# Substitutions in a nanobody against a response regulator

The starting design was a 118-residue nanobody directed at a response regulator transcription factor from the Terrabacteria group.

Target sequence: MDYENTHQLTDHQIRILRLVSHGLTNKEIAGFLKVKERTVEFHLSQIFQRLEVSSRTAAVLKAERLGLLNRRYR

Starting nanobody: QVQLQESGGGLVQPGGSLRLSCAASGSTFIILVMGWYRQVPGKERELVATITYGGNTKFADSARGRFTISRGNAKNTVYLQMNNLKPEDTAVYYCWSFVDTSDEYETWGQGTQVTVSS

Numbering is sequential along each chain, not by an antibody scheme, and substitutions always refer to the nanobody. All structures and outcomes here were computed, not measured.

The nanobody's CDR1 rested on target L24 and F32, its CDR2 met target G23, L24 and E28, and its CDR3 lay against target R15, R18, L19, H22 and F32. Each mutant was built from, and compared with, the best design so far, called the reference.

## T to R at position 52, D to L at position 100

T52 packed against target L24 and E28, hydrogen-bonding to E28. D100 touched target R15, L19 and F32, forming a salt bridge with R15. The mutant underperformed badly in silico. It had no reliable pose; arginine may have been too long for threonine's place.

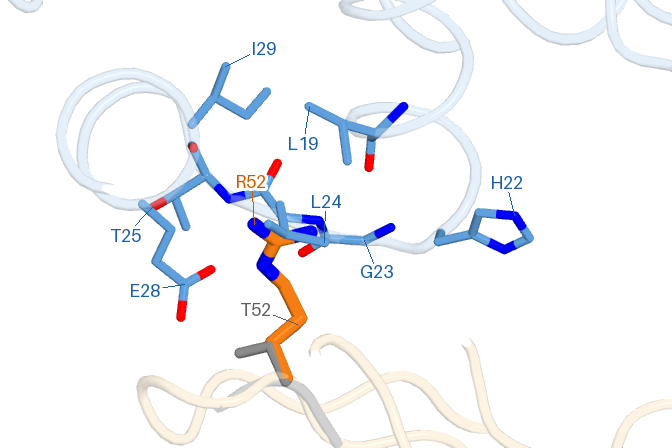
T to R at position 52, overlaid on the reference pose near target L24 and E28, with the old side chain gray, the new orange and target residues blue. These views use one predicted model apiece and draw its polar contacts as dashes; a bond that most other predictions lack is treated as absent in the text.

## L to V at position 32, G to D at position 54

L32 lay against target L24 and F32, while G54 hydrogen-bonded through its backbone to target E28. Predicted binding was much weaker, and the pose uncertain. Valine shortens a hydrophobic side chain, and aspartate may have repelled E28.

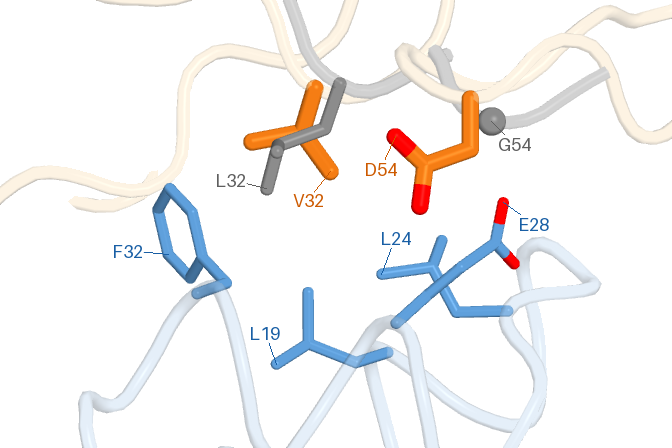
L to V at position 32 and G to D at position 54, with target L24, E28 and F32.

## G to R at position 54, T to Q at position 101

G54 bonded to target E28, whereas T101 had no lasting contact. This mutant fell far behind in silico, with no dependable placement. A positive charge near E28 was not enough, perhaps because position 54 needed glycine's smallness or flexibility.

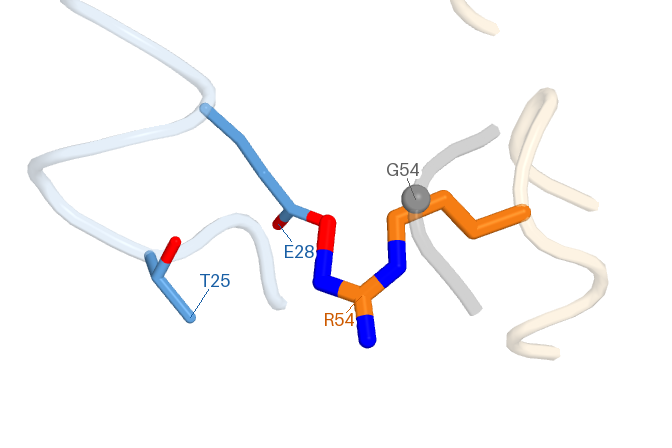
G to R at position 54, beside target T25 and E28.

## L to M at position 32, D to L at position 100

Both L32 and D100 touched target F32, and D100 also paired with target R15. The mutant was predicted to bind more weakly. Without a trustworthy pose, the contacts offered no explanation.

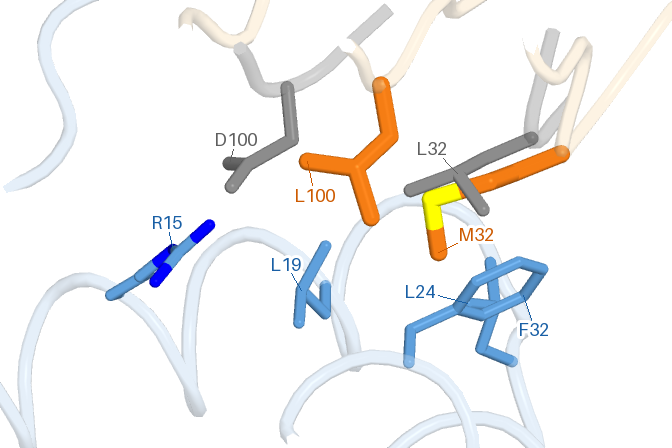
L to M at position 32 and D to L at position 100, among target R15, L19, L24 and F32.

## Y to H at position 53, W to T at position 96

Y53 only grazed target E28, while W96 packed against target H22. The pair underperformed in silico. Its pose was unresolved, but threonine probably offered H22 less surface than tryptophan had.

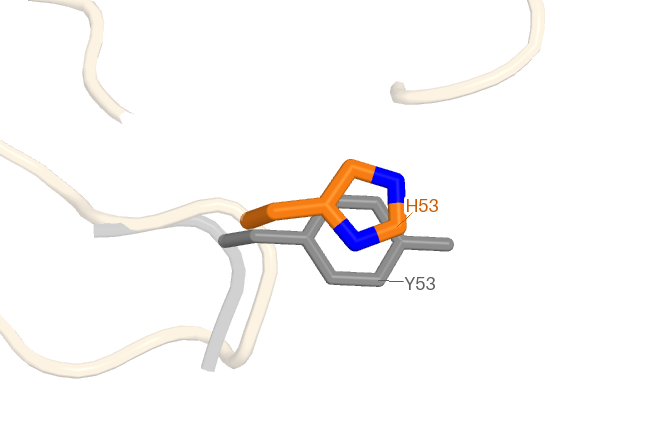
Y to H at position 53, with no target residue near enough to draw.

## F to W at position 98, D to N at position 100

F98 nestled against target R18, L19 and H22, near the salt bridge from D100 to target R15. Modelled binding weakened sharply. No convincing pose emerged; the larger ring may have crowded its site.

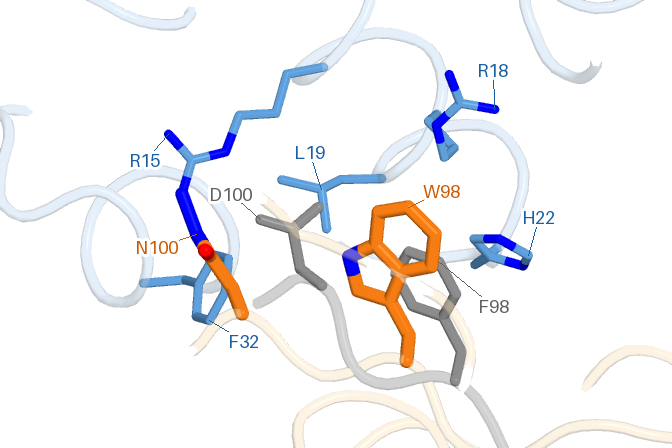
F to W at position 98 and D to N at position 100, facing target R15, R18, L19 and H22.

## G to D at position 54, K to Y at position 58

G54 used its backbone to hold target E28, and K58 just brushed target S21. Much weaker binding was predicted, without a settled pose. Aspartate at 54 had now failed with different partners, making it the likelier cause.

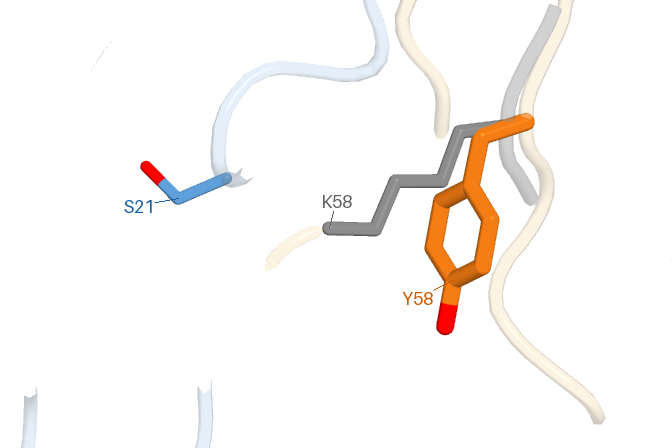
K to Y at position 58, overlaid on the reference pose near target S21.

## N to D at position 56, T to R at position 101

N56 hydrogen-bonded to the backbone of target G23; T101 lacked a stable contact. In silico, the mutant underperformed by a wide margin and could not be placed reliably. Aspartate cannot donate a side-chain hydrogen bond and may have disfavored the nearby target E28.

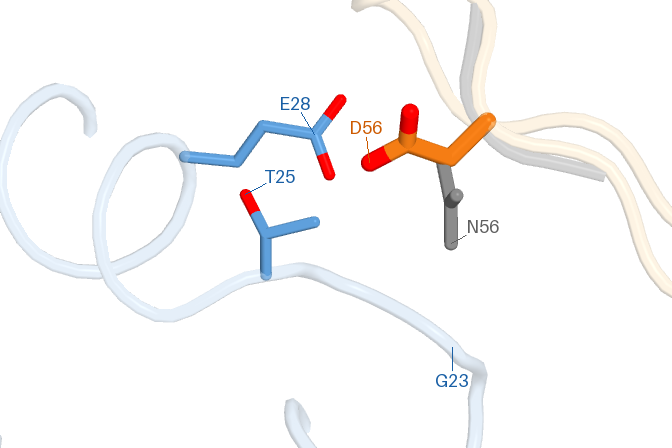
N to D at position 56, overlaid on the reference pose by target G23, T25 and E28.

## T to S at position 52, W to E at position 96

T52 touched target L24 and E28, and W96 leaned on target H22. The prediction was for weaker binding.

S52 kept the hydrogen bond to E28 but lost the packing, and E96 scarcely reached H22. Nanobody V33 now packed against H22, and nanobody E106 hydrogen-bonded to it. These gains apparently did not replace threonine's methyl group and tryptophan's ring.

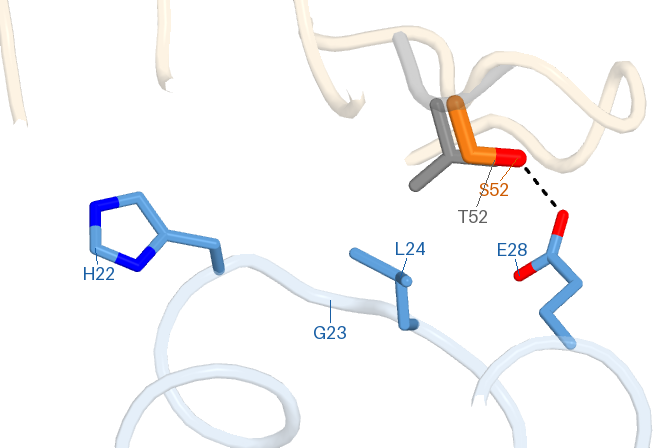
T to S at position 52, near target L24 and E28.

## T to G at position 52, D to Y at position 100

T52 bonded to target E28, and D100 to target R15. This combination greatly underperformed in silico, leaving the pose in doubt. Glycine removes both hydroxyl and methyl, a plausible cost, though tyrosine's share was unknown.

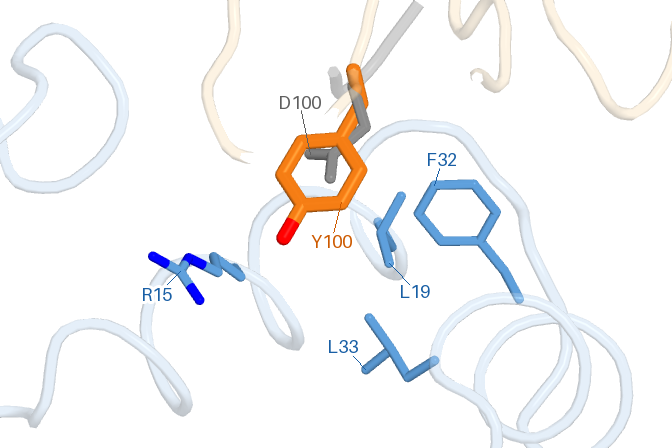
D to Y at position 100, with target R15, L19 and F32.

## F to S at position 98, Y to F at position 105

F98 covered target R18, L19 and H22, and Y105 also rested on R18. The mutant was predicted to bind far more weakly. It lacked a credible pose, probably more from losing the ring at 98 than the hydroxyl at 105.

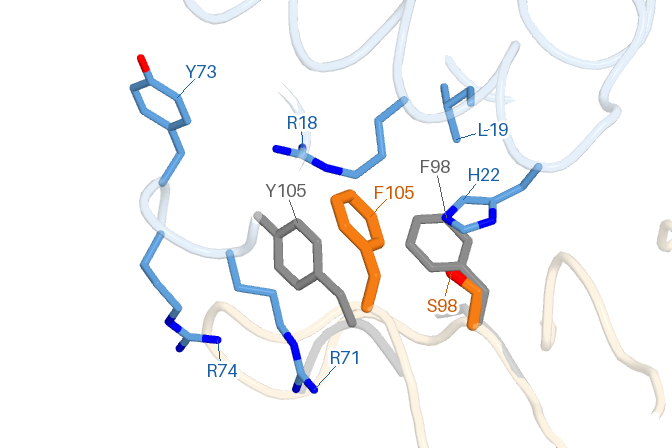
F to S at position 98 and Y to F at position 105, overlaid on the reference pose near target R18, L19 and H22.

## D to H at position 100, S to T at position 102

D100 contacted target R15, L19 and F32; S102 made no persistent contact. The reference came out ahead in silico.

H100 hydrogen-bonded to R15, T102 stayed free, and nanobody E104 took over the salt bridge with R15. Since that charge remained paired, lost packing on L19 and F32 may have been the cost.

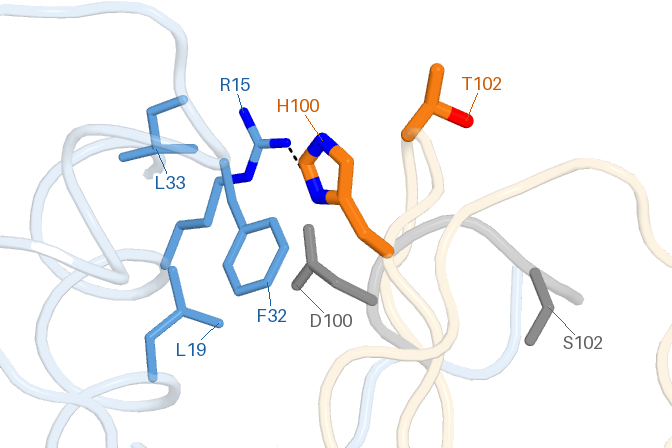
D to H at position 100 and S to T at position 102, near target R15, L19 and F32.

## T to E at position 52, G to S at position 54

T52 and G54 both hydrogen-bonded to target E28. Computed binding dropped steeply, and no clear pose was found. Glutamate may have repelled E28, and even serine may have been too much at 54.

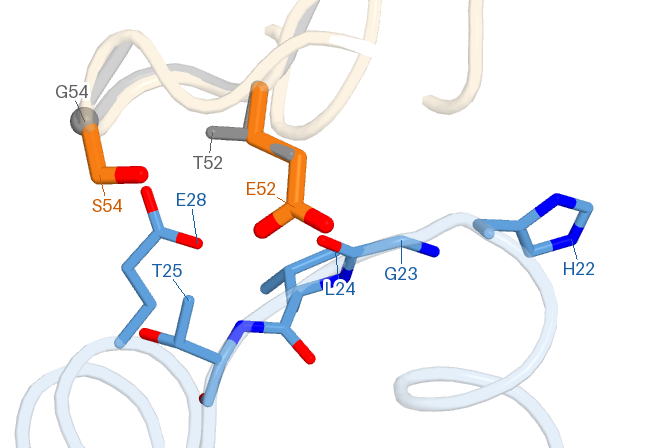
T to E at position 52 and G to S at position 54, overlaid on the reference pose around target L24 and E28.

## Y to F at position 53, N to T at position 56

Y53 skimmed target E28, and N56 bonded to the backbone of target G23. The mutant outperformed the reference in silico and replaced it.

F53 had no regular contact, while T56 packed against target T25 and hydrogen-bonded to E28. Nanobody V33 gained packing on target H22, and G54 lost its backbone bond to E28. Threonine's combination of methyl and hydroxyl plausibly helped, although neither substitution was tested alone.

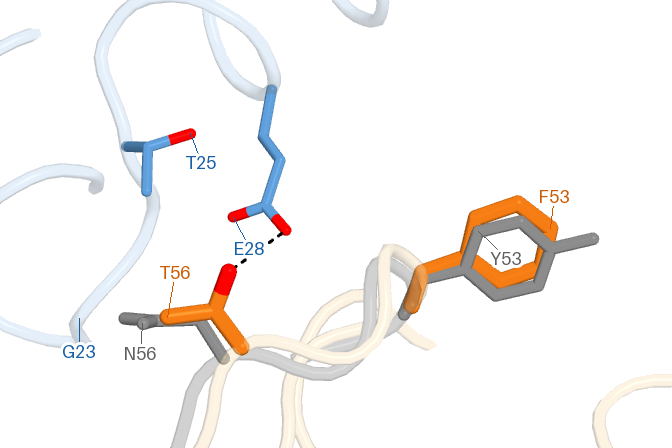
Y to F at position 53 and N to T at position 56, with target G23, T25 and E28.

## G to R at position 54, F to Y at position 98

In the new reference, G54 only brushed target E28, and F98 still lay on target R18, L19 and H22. Predicted binding was far weaker, with no secure pose. Position 54 may still have required glycine, or tyrosine's hydroxyl may have fitted poorly.

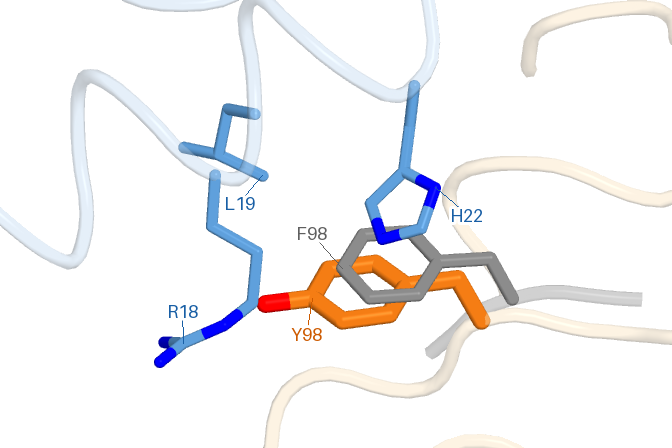
F to Y at position 98, against target R18, L19 and H22.

## I to P at position 31, D to F at position 100

I31 had no consistent contact, while D100 touched target L19 and F32 and formed its salt bridge with target R15. This mutant was predicted to bind more tightly and became the reference.

P31 made no lasting contact either. F100 packed against F32, and nanobody V33 gained target L24. The D100 salt bridge was therefore dispensable here. Aromatic packing may have helped, or proline may have stiffened CDR1; earlier mutants with leucine or tyrosine at 100 had lost, so hydrophobicity alone was no guarantee.

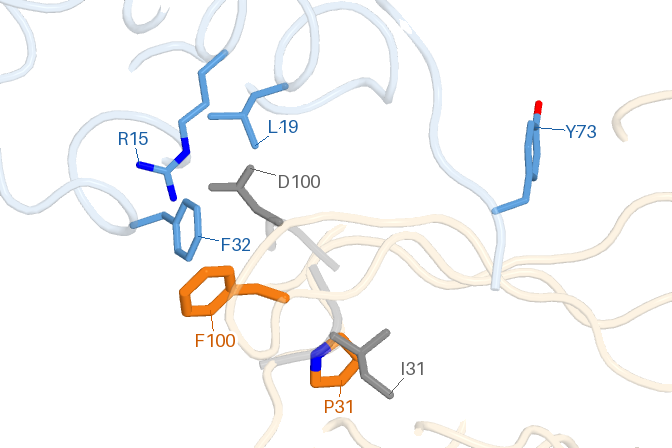
I to P at position 31 and D to F at position 100, near target R15, L19 and F32.

## What the target wants from a binder

The best design carried P31, F53, T56 and F100. It far outperformed the start in silico, with a confidently modelled interface.

Final nanobody: QVQLQESGGGLVQPGGSLRLSCAASGSTFIPLVMGWYRQVPGKERELVATITFGGTTKFADSARGRFTISRGNAKNTVYLQMNNLKPEDTAVYYCWSFVFTSDEYETWGQGTQVTVSS

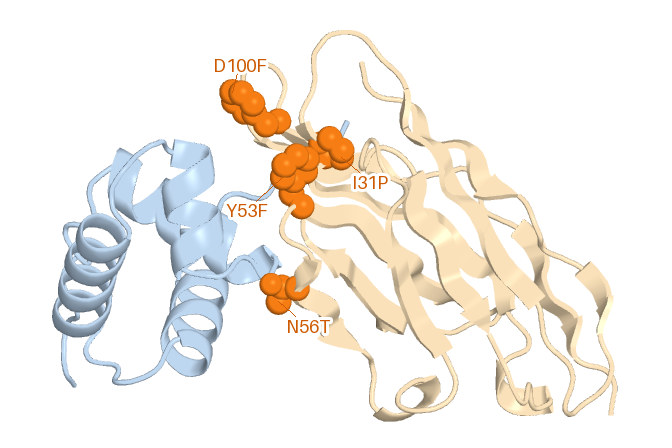
The final complex, with the target pale blue, the nanobody pale orange and substituted side chains as orange spheres.

The predictions favor hydrophobic cover for the target's helical face and adjoining loop: nanobody F98 on R18, L19 and H22, W96 on H22, V33 on H22 and L24, and I30, L32 and F100 on target F32. They favor small hydrogen-bond donors for target E28, supplied by threonines at 52 and 56 that also packed against target L24 and T25, respectively.

Acidic CDR3 residues suited the target's arginines: nanobody E104 paired with R15, D103 with R74, and E106 with R71. Nanobody Y105, E106 and T107 also held the target's tail, R72 to R74, through packing and backbone hydrogen bonds.

The predictions argue against acidic side chains near target E28, and against replacing nanobody L32, T52, G54, W96 or F98. Because substitutions always came in pairs, these preferences remain inferences.